The target was a bacterial pentapeptide repeat-containing protein.

Target sequence: MSKFKEGPLVLMLRDGEVEQFNASTRKTETLDLSNANLRGADLRHVDLHKADLRGAYCHSADLRGVDLSQANLEGASFHRARVSGAYFPANVPGEEIKMSLELGTRIRCRPA

Starting antibody Fv, numbered sequentially along each chain: VH: EVQLLESGGGLVQPGGSLRLTCATSGFTFSGTLLSWVRQAPGKGLEWVSSYIDEGTLTYYADSVKGRFTISRDNSKSTLSLHMNSLRAEDSALYFCAKWDYSDGISIGFASWGQGTLVTVSS VL: DIQMTQSPSTLSASVGDRVTITCRASQSISSKLAWYQQKPGKAPKLLIYTASTLQSGVPSRFSGSGSGTEFTLTISSLQPDDFATYYCQHIRVSFNTFGQGTKVEIK

All structures and binding effects described here came from calculation rather than experiment.

The first mutant, L:Val93Arg, was predicted to be severely damaging. In CDR-L3, the valine had rested against the target's Pro8, Leu11 and Met12, with its backbone hydrogen-bonded to Glu17 (unprefixed residues are the target's). With arginine, no reliable binding mode emerged, probably because a long, charged side chain suited this hydrophobic patch poorly.

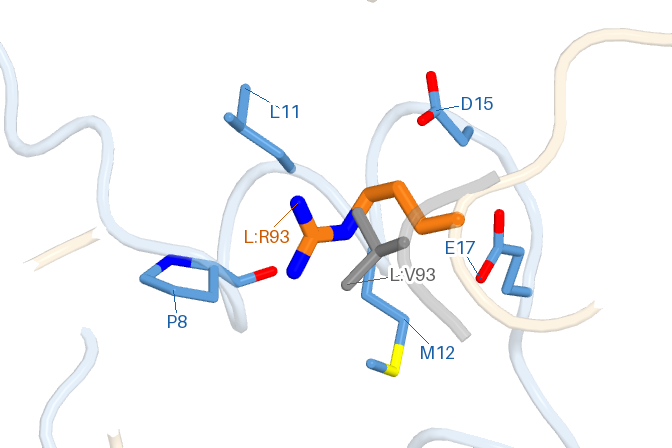
L:Val93Arg near Pro8, Leu11 and Met12, with the old side chain gray, the new one orange and target residues blue. The close-ups each come from a single predicted structure, whose polar contacts are dashed; only those that persist from model to model count as bonds in the text.

H:Gly55Leu was predicted to strengthen binding. The glycine in CDR-H2 had made no consistent contact, whereas leucine reached Leu9 on the target's helix, presumably burying more nonpolar surface. This mutant became the parent sequence.

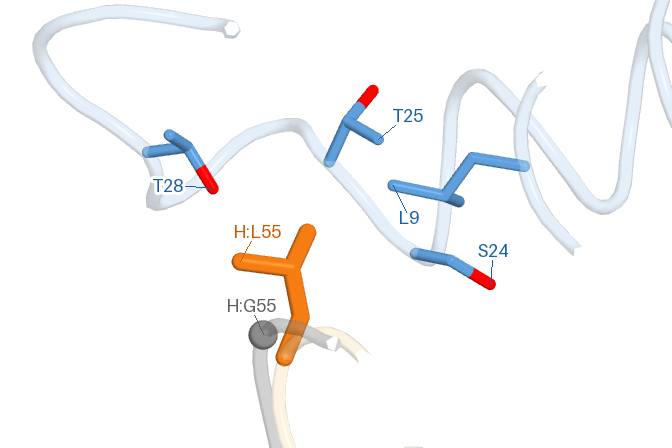
H:Gly55Leu beside Leu9, Ser24, Thr25 and Thr28.

Combining H:Ile52Phe with L:Phe95Tyr came out behind in the prediction. H:Phe52 touched Pro8 as isoleucine had, but L:Tyr95 gave up the contact with Gln20 and only grazed Glu17. Although H:Tyr59 gained Met12, H:Tyr101 lost Pro8 and H:Glu54 lost its hydrogen bond to the Leu9 backbone. Either larger side chain could have disturbed the fit, and neither was kept.

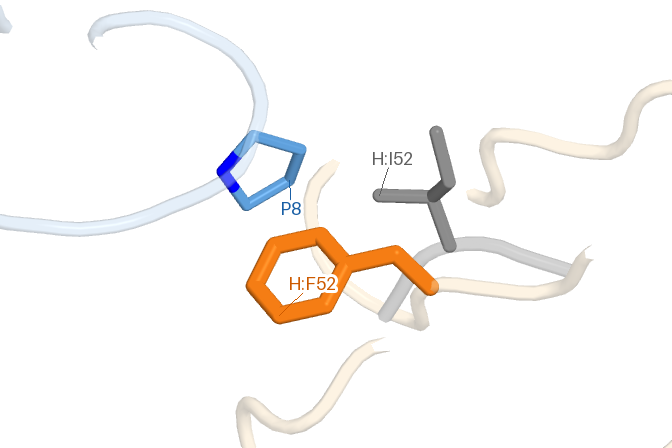
H:Ile52Phe next to Pro8.

H:Thr32Phe, in CDR-H1, was predicted to be neutral. Threonine had no lasting contact, and even the much larger ring only brushed Pro8, apparently too little to matter. The parent sequence stayed as it was.

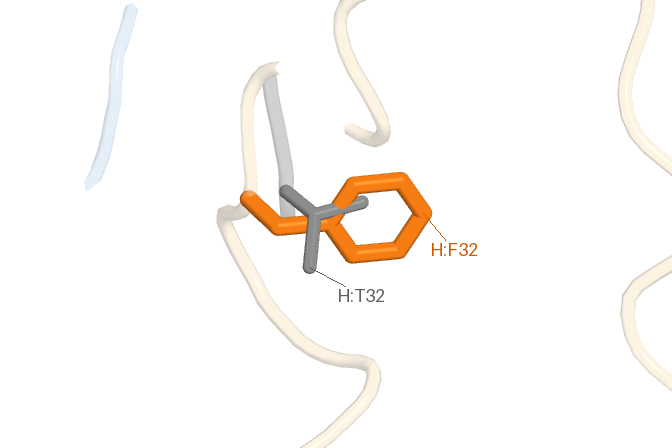
H:Thr32Phe, with no target residue near enough to be drawn.

Together, H:Asp103Ser and L:Phe95Leu were predicted to be tolerated, without a gain. Serine removed a negative charge from beside Glu6 and preserved the backbone hydrogen bond to it. However, leucine hardly reached Gln20, and L:Arg92 lost a salt bridge to Glu17. The effects may have cancelled or each been small, and the pair was dropped.

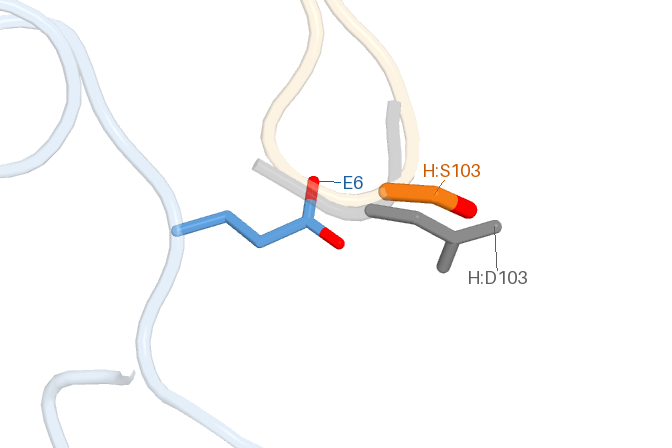
H:Asp103Ser next to Glu6.

For L:Val93Ile, the prediction was essentially unchanged. Isoleucine retained the valine's contacts with Pro8, Leu11 and Met12 and the backbone bond to Glu17. It also leaned on Glu17, while H:Tyr59 picked up Met12. The patch seemed to accept an extra carbon without rewarding it, so valine remained.

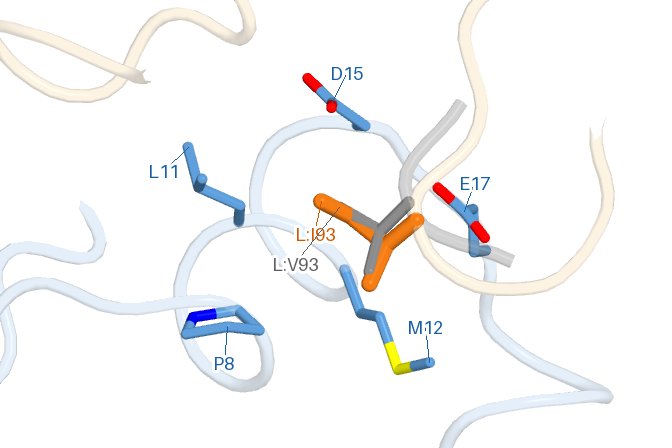
L:Val93Ile among Pro8, Leu11, Met12, Asp15 and Glu17.

The predicted effect of L:Val93Phe with L:Phe95Glu was negative. L:Phe93 lay against Met12 and Gln20, abandoning Pro8, Leu11 and the backbone bond to Glu17, while L:Glu95 found no stable partner. The hydrogen bonds from L:Ser94 to Glu17 and from H:Glu54 to Leu9 disappeared, although L:Lys32 gained a salt bridge to Glu17. CDR-L3 appeared to have been unseated, and the mutant was discarded.

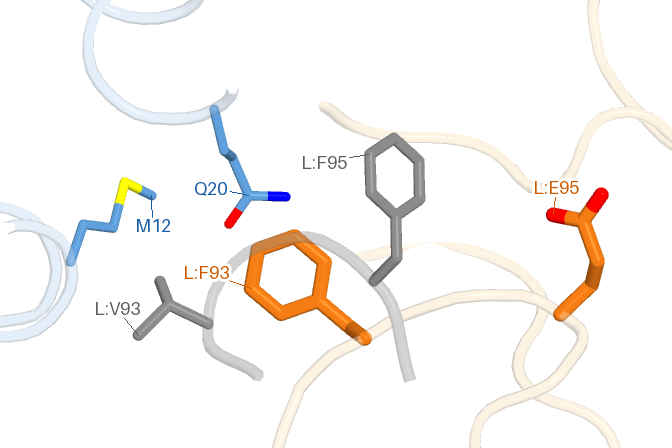
L:Val93Phe and L:Phe95Glu near Met12 and Gln20, with the old binder superimposed on the new pose.

H:Phe29Ser together with H:Gly31Asn was predicted to be beneficial. Position 29 had no steady contact before or after. At position 31, where glycine had skimmed Pro8, asparagine hydrogen-bonded to the backbone of Glu6, in a target loop. H:Glu54 meanwhile lost its bond to Leu9. The new amide was a plausible source of the gain, though an indirect effect of H:Ser29 could not be excluded. Both changes entered the parent sequence.

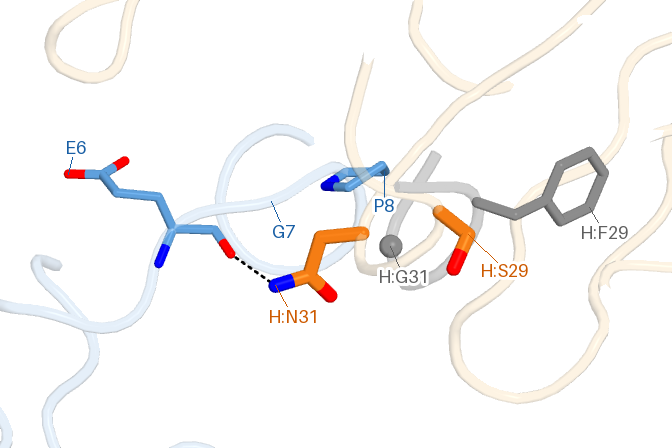
H:Gly31Asn and H:Phe29Ser, shown with Glu6, Gly7 and Pro8.

On this new background, L:Val93Ile was again predicted to be neutral. It reproduced the valine's interactions and added the same contact with Glu17, suggesting that valine already covered the patch adequately. It was not adopted.

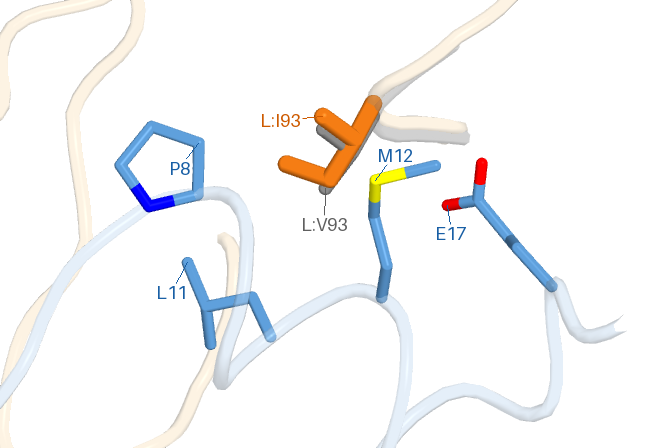
L:Val93Ile against Pro8, Leu11, Met12 and Glu17.

The mutant carrying H:Thr32Val and H:Leu57Ile came out ahead in the prediction. Valine, like the threonine in the parent sequence, only just met Pro8. Isoleucine kept the leucine's contact with Ser24 and also reached Leu9. Better coverage of Leu9 was the likelier explanation, but the changes were not tested separately, and both were carried forward.

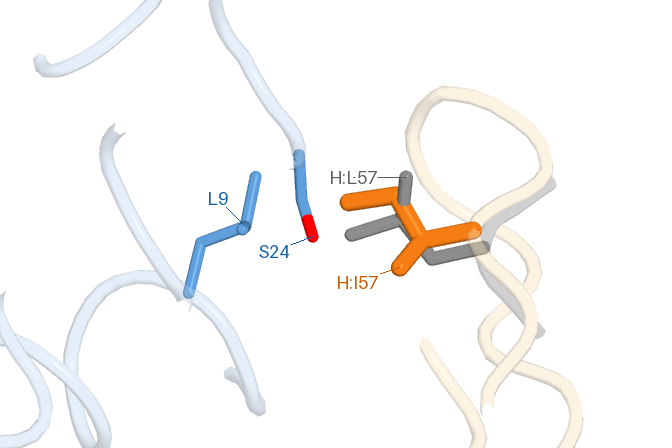
H:Leu57Ile beside Leu9 and Ser24.

H:Ile57Val with L:Ser94Val was predicted to weaken binding. The shorter H:Val57 still touched Ser24 but fell short of Leu9. L:Val94 lay against Met12 and Gln20, without the side-chain and backbone hydrogen bonds that serine had made to Glu17. New contacts from H:Tyr59 to Met12 and L:Val93 to Glu17 apparently could not compensate, and the parent sequence stood.

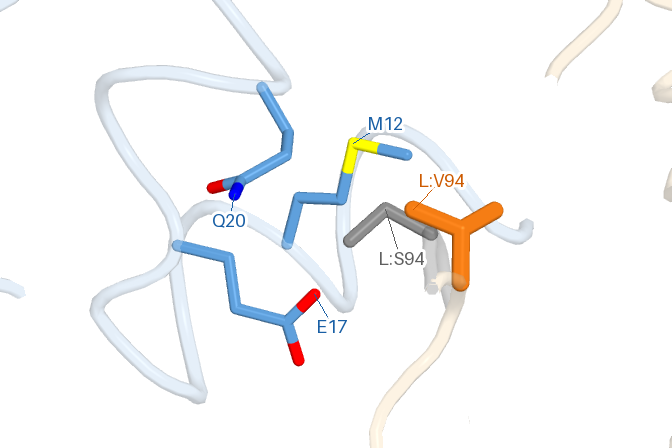
L:Ser94Val near Met12, Glu17 and Gln20.

On its own, H:Asp103Met had a neutral predicted effect and was left out. Methionine removed the like-charge pairing with Glu6 and made a backbone hydrogen bond to it. As with serine earlier, no benefit followed, so any repulsion at this CDR-H3 position was probably mild.

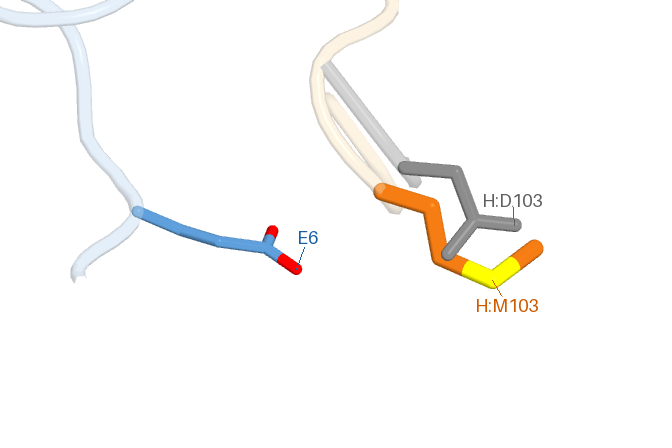
H:Asp103Met next to Glu6.

Pairing L:Val93Tyr with L:Ser94Asn was predicted to be deleterious. Tyrosine held on to Pro8, Leu11 and Met12, reached Gln20 and hydrogen-bonded to Asp15, while L:Lys32 gained a salt bridge to Glu17. Yet both changed positions lost their hydrogen bonds to Glu17, asparagine scarcely met Gln20, and L:Phe95 came away from Gln20. The original bonds seemed to matter more than their replacements, and the pair was set aside.

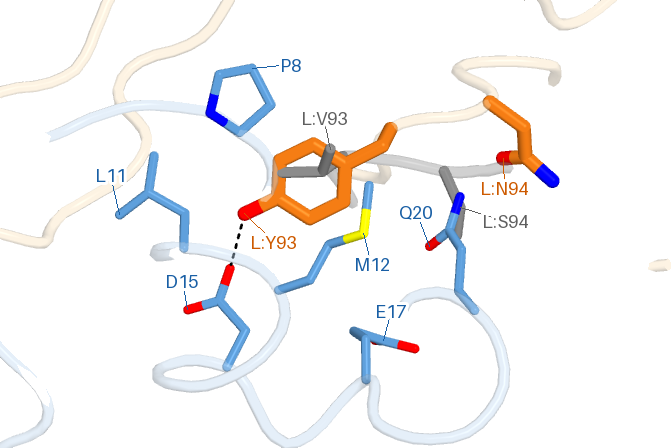
L:Val93Tyr and L:Ser94Asn with Pro8, Leu11, Met12, Asp15, Glu17 and Gln20.

H:Leu55Gly combined with L:Arg92Asp fell far behind in the prediction. Leucine had covered Leu9 and Thr28, whereas glycine merely skimmed Thr28. L:Asp92 left Glu17, perhaps repelled by it, and hydrogen-bonded to Gln20. H:Ser106 lost its bond to Asp15, and L:Val93 lost Leu11 and its backbone bond to Glu17. Gains elsewhere, including a salt bridge from L:Lys32 to Glu17, did not rescue the mutant. The earlier result at H:55 implicated the reversion, though the charge reversal may have added to the cost. Neither was retained.

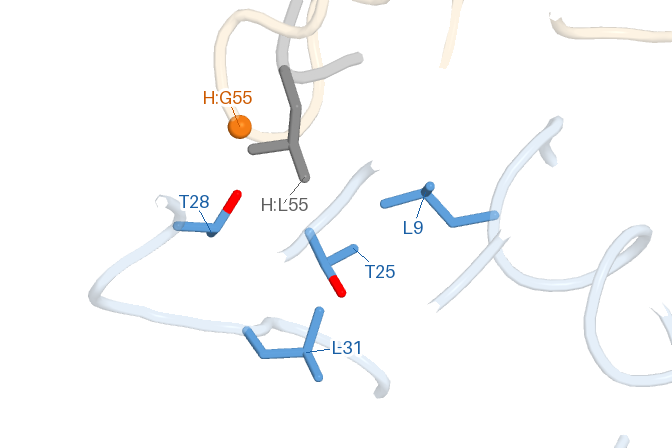
H:Leu55Gly near Leu9, Thr25, Thr28 and Leu31.

With H:Ser106Arg and L:Arg92Ser, the predicted effect was negative. H:Arg106 replaced a hydrogen bond to Asp15 with salt bridges to Asp15 and Glu17, and H:Trp99 gained Leu11. But L:Ser92 lost the arginine's contact with Glu17, L:Val93 slipped off Leu11, and both L:Val93 and L:Ser94 lost their backbone bonds to Glu17. Matching the charges apparently did not make up for loosening CDR-L3, so the parent sequence was kept.

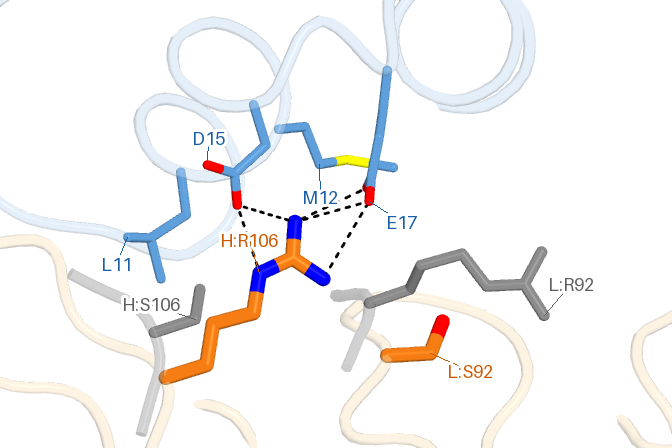
H:Ser106Arg and L:Arg92Ser with Leu11, Met12, Asp15 and Glu17.

H:Asn31Tyr plus H:Gly104Asn was predicted to be tolerated but no better. Tyrosine traded the hydrogen bond to Glu6 for contact with Pro8. Where glycine had grazed Glu6, Leu11 and Arg14, H:Asn104 made backbone hydrogen bonds to Glu6 and Arg14 and rested against the latter. H:Glu54 gained Pro8 and its bond to Leu9, and H:Trp99 met Leu11, but H:Leu33 lost Pro8 and H:Ile57 lost Leu9. The exchange seemed roughly even and was not taken up.

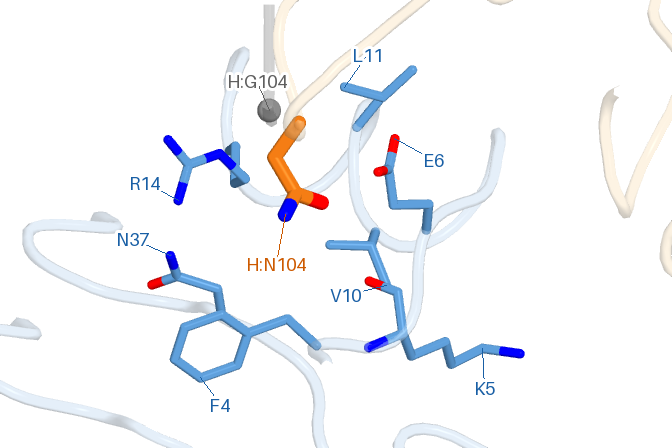
H:Gly104Asn near Lys5, Glu6, Leu11 and Arg14.

The best design therefore carried H:Phe29Ser, H:Gly31Asn, H:Thr32Val, H:Gly55Leu and H:Leu57Ile. It had a confidently modelled interface and was predicted to bind far better than the starting antibody.

Final sequence: VH: EVQLLESGGGLVQPGGSLRLTCATSGFTSSNVLLSWVRQAPGKGLEWVSSYIDELTITYYADSVKGRFTISRDNSKSTLSLHMNSLRAEDSALYFCAKWDYSDGISIGFASWGQGTLVTVSS VL: DIQMTQSPSTLSASVGDRVTITCRASQSISSKLAWYQQKPGKAPKLLIYTASTLQSGVPSRFSGSGSGTEFTLTISSLQPDDFATYYCQHIRVSFNTFGQGTKVEIK

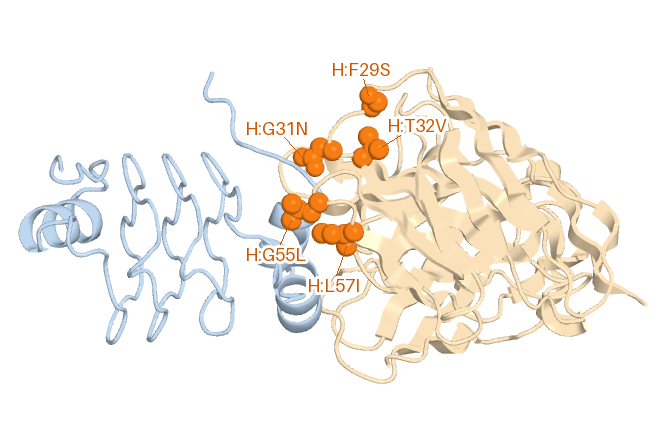
The final complex, with the target pale blue, the binder pale orange and side chains differing from the start as orange spheres.

Overall, the predictions favored nonpolar cover for the target's helix: leucine at H:55 and isoleucine at H:57 over Leu9, H:Leu33, H:Ile52 and H:Tyr101 around Pro8, and valine or isoleucine at L:93 against Pro8, Leu11 and Met12. Around that core they favored well-placed polar partners, with H:Asn31 at the Glu6 backbone, H:Glu54 at Lys5, H:Tyr59 at Ser24, and H:Ser106 and L:Lys32 at Asp15. In CDR-L3, the preferred arrangement kept L:Arg92 beside Glu17, L:Ser94 and the L:93 backbone hydrogen-bonded to it, and L:Phe95 against Gln20. H:32 and H:103 were permissive. The things to avoid were arginine at L:93, glycine at H:55 and, on the less direct evidence of paired changes, aromatic rings at L:93 or anything that cost CDR-L3 its hydrogen bonds to Glu17, even in exchange for new salt bridges.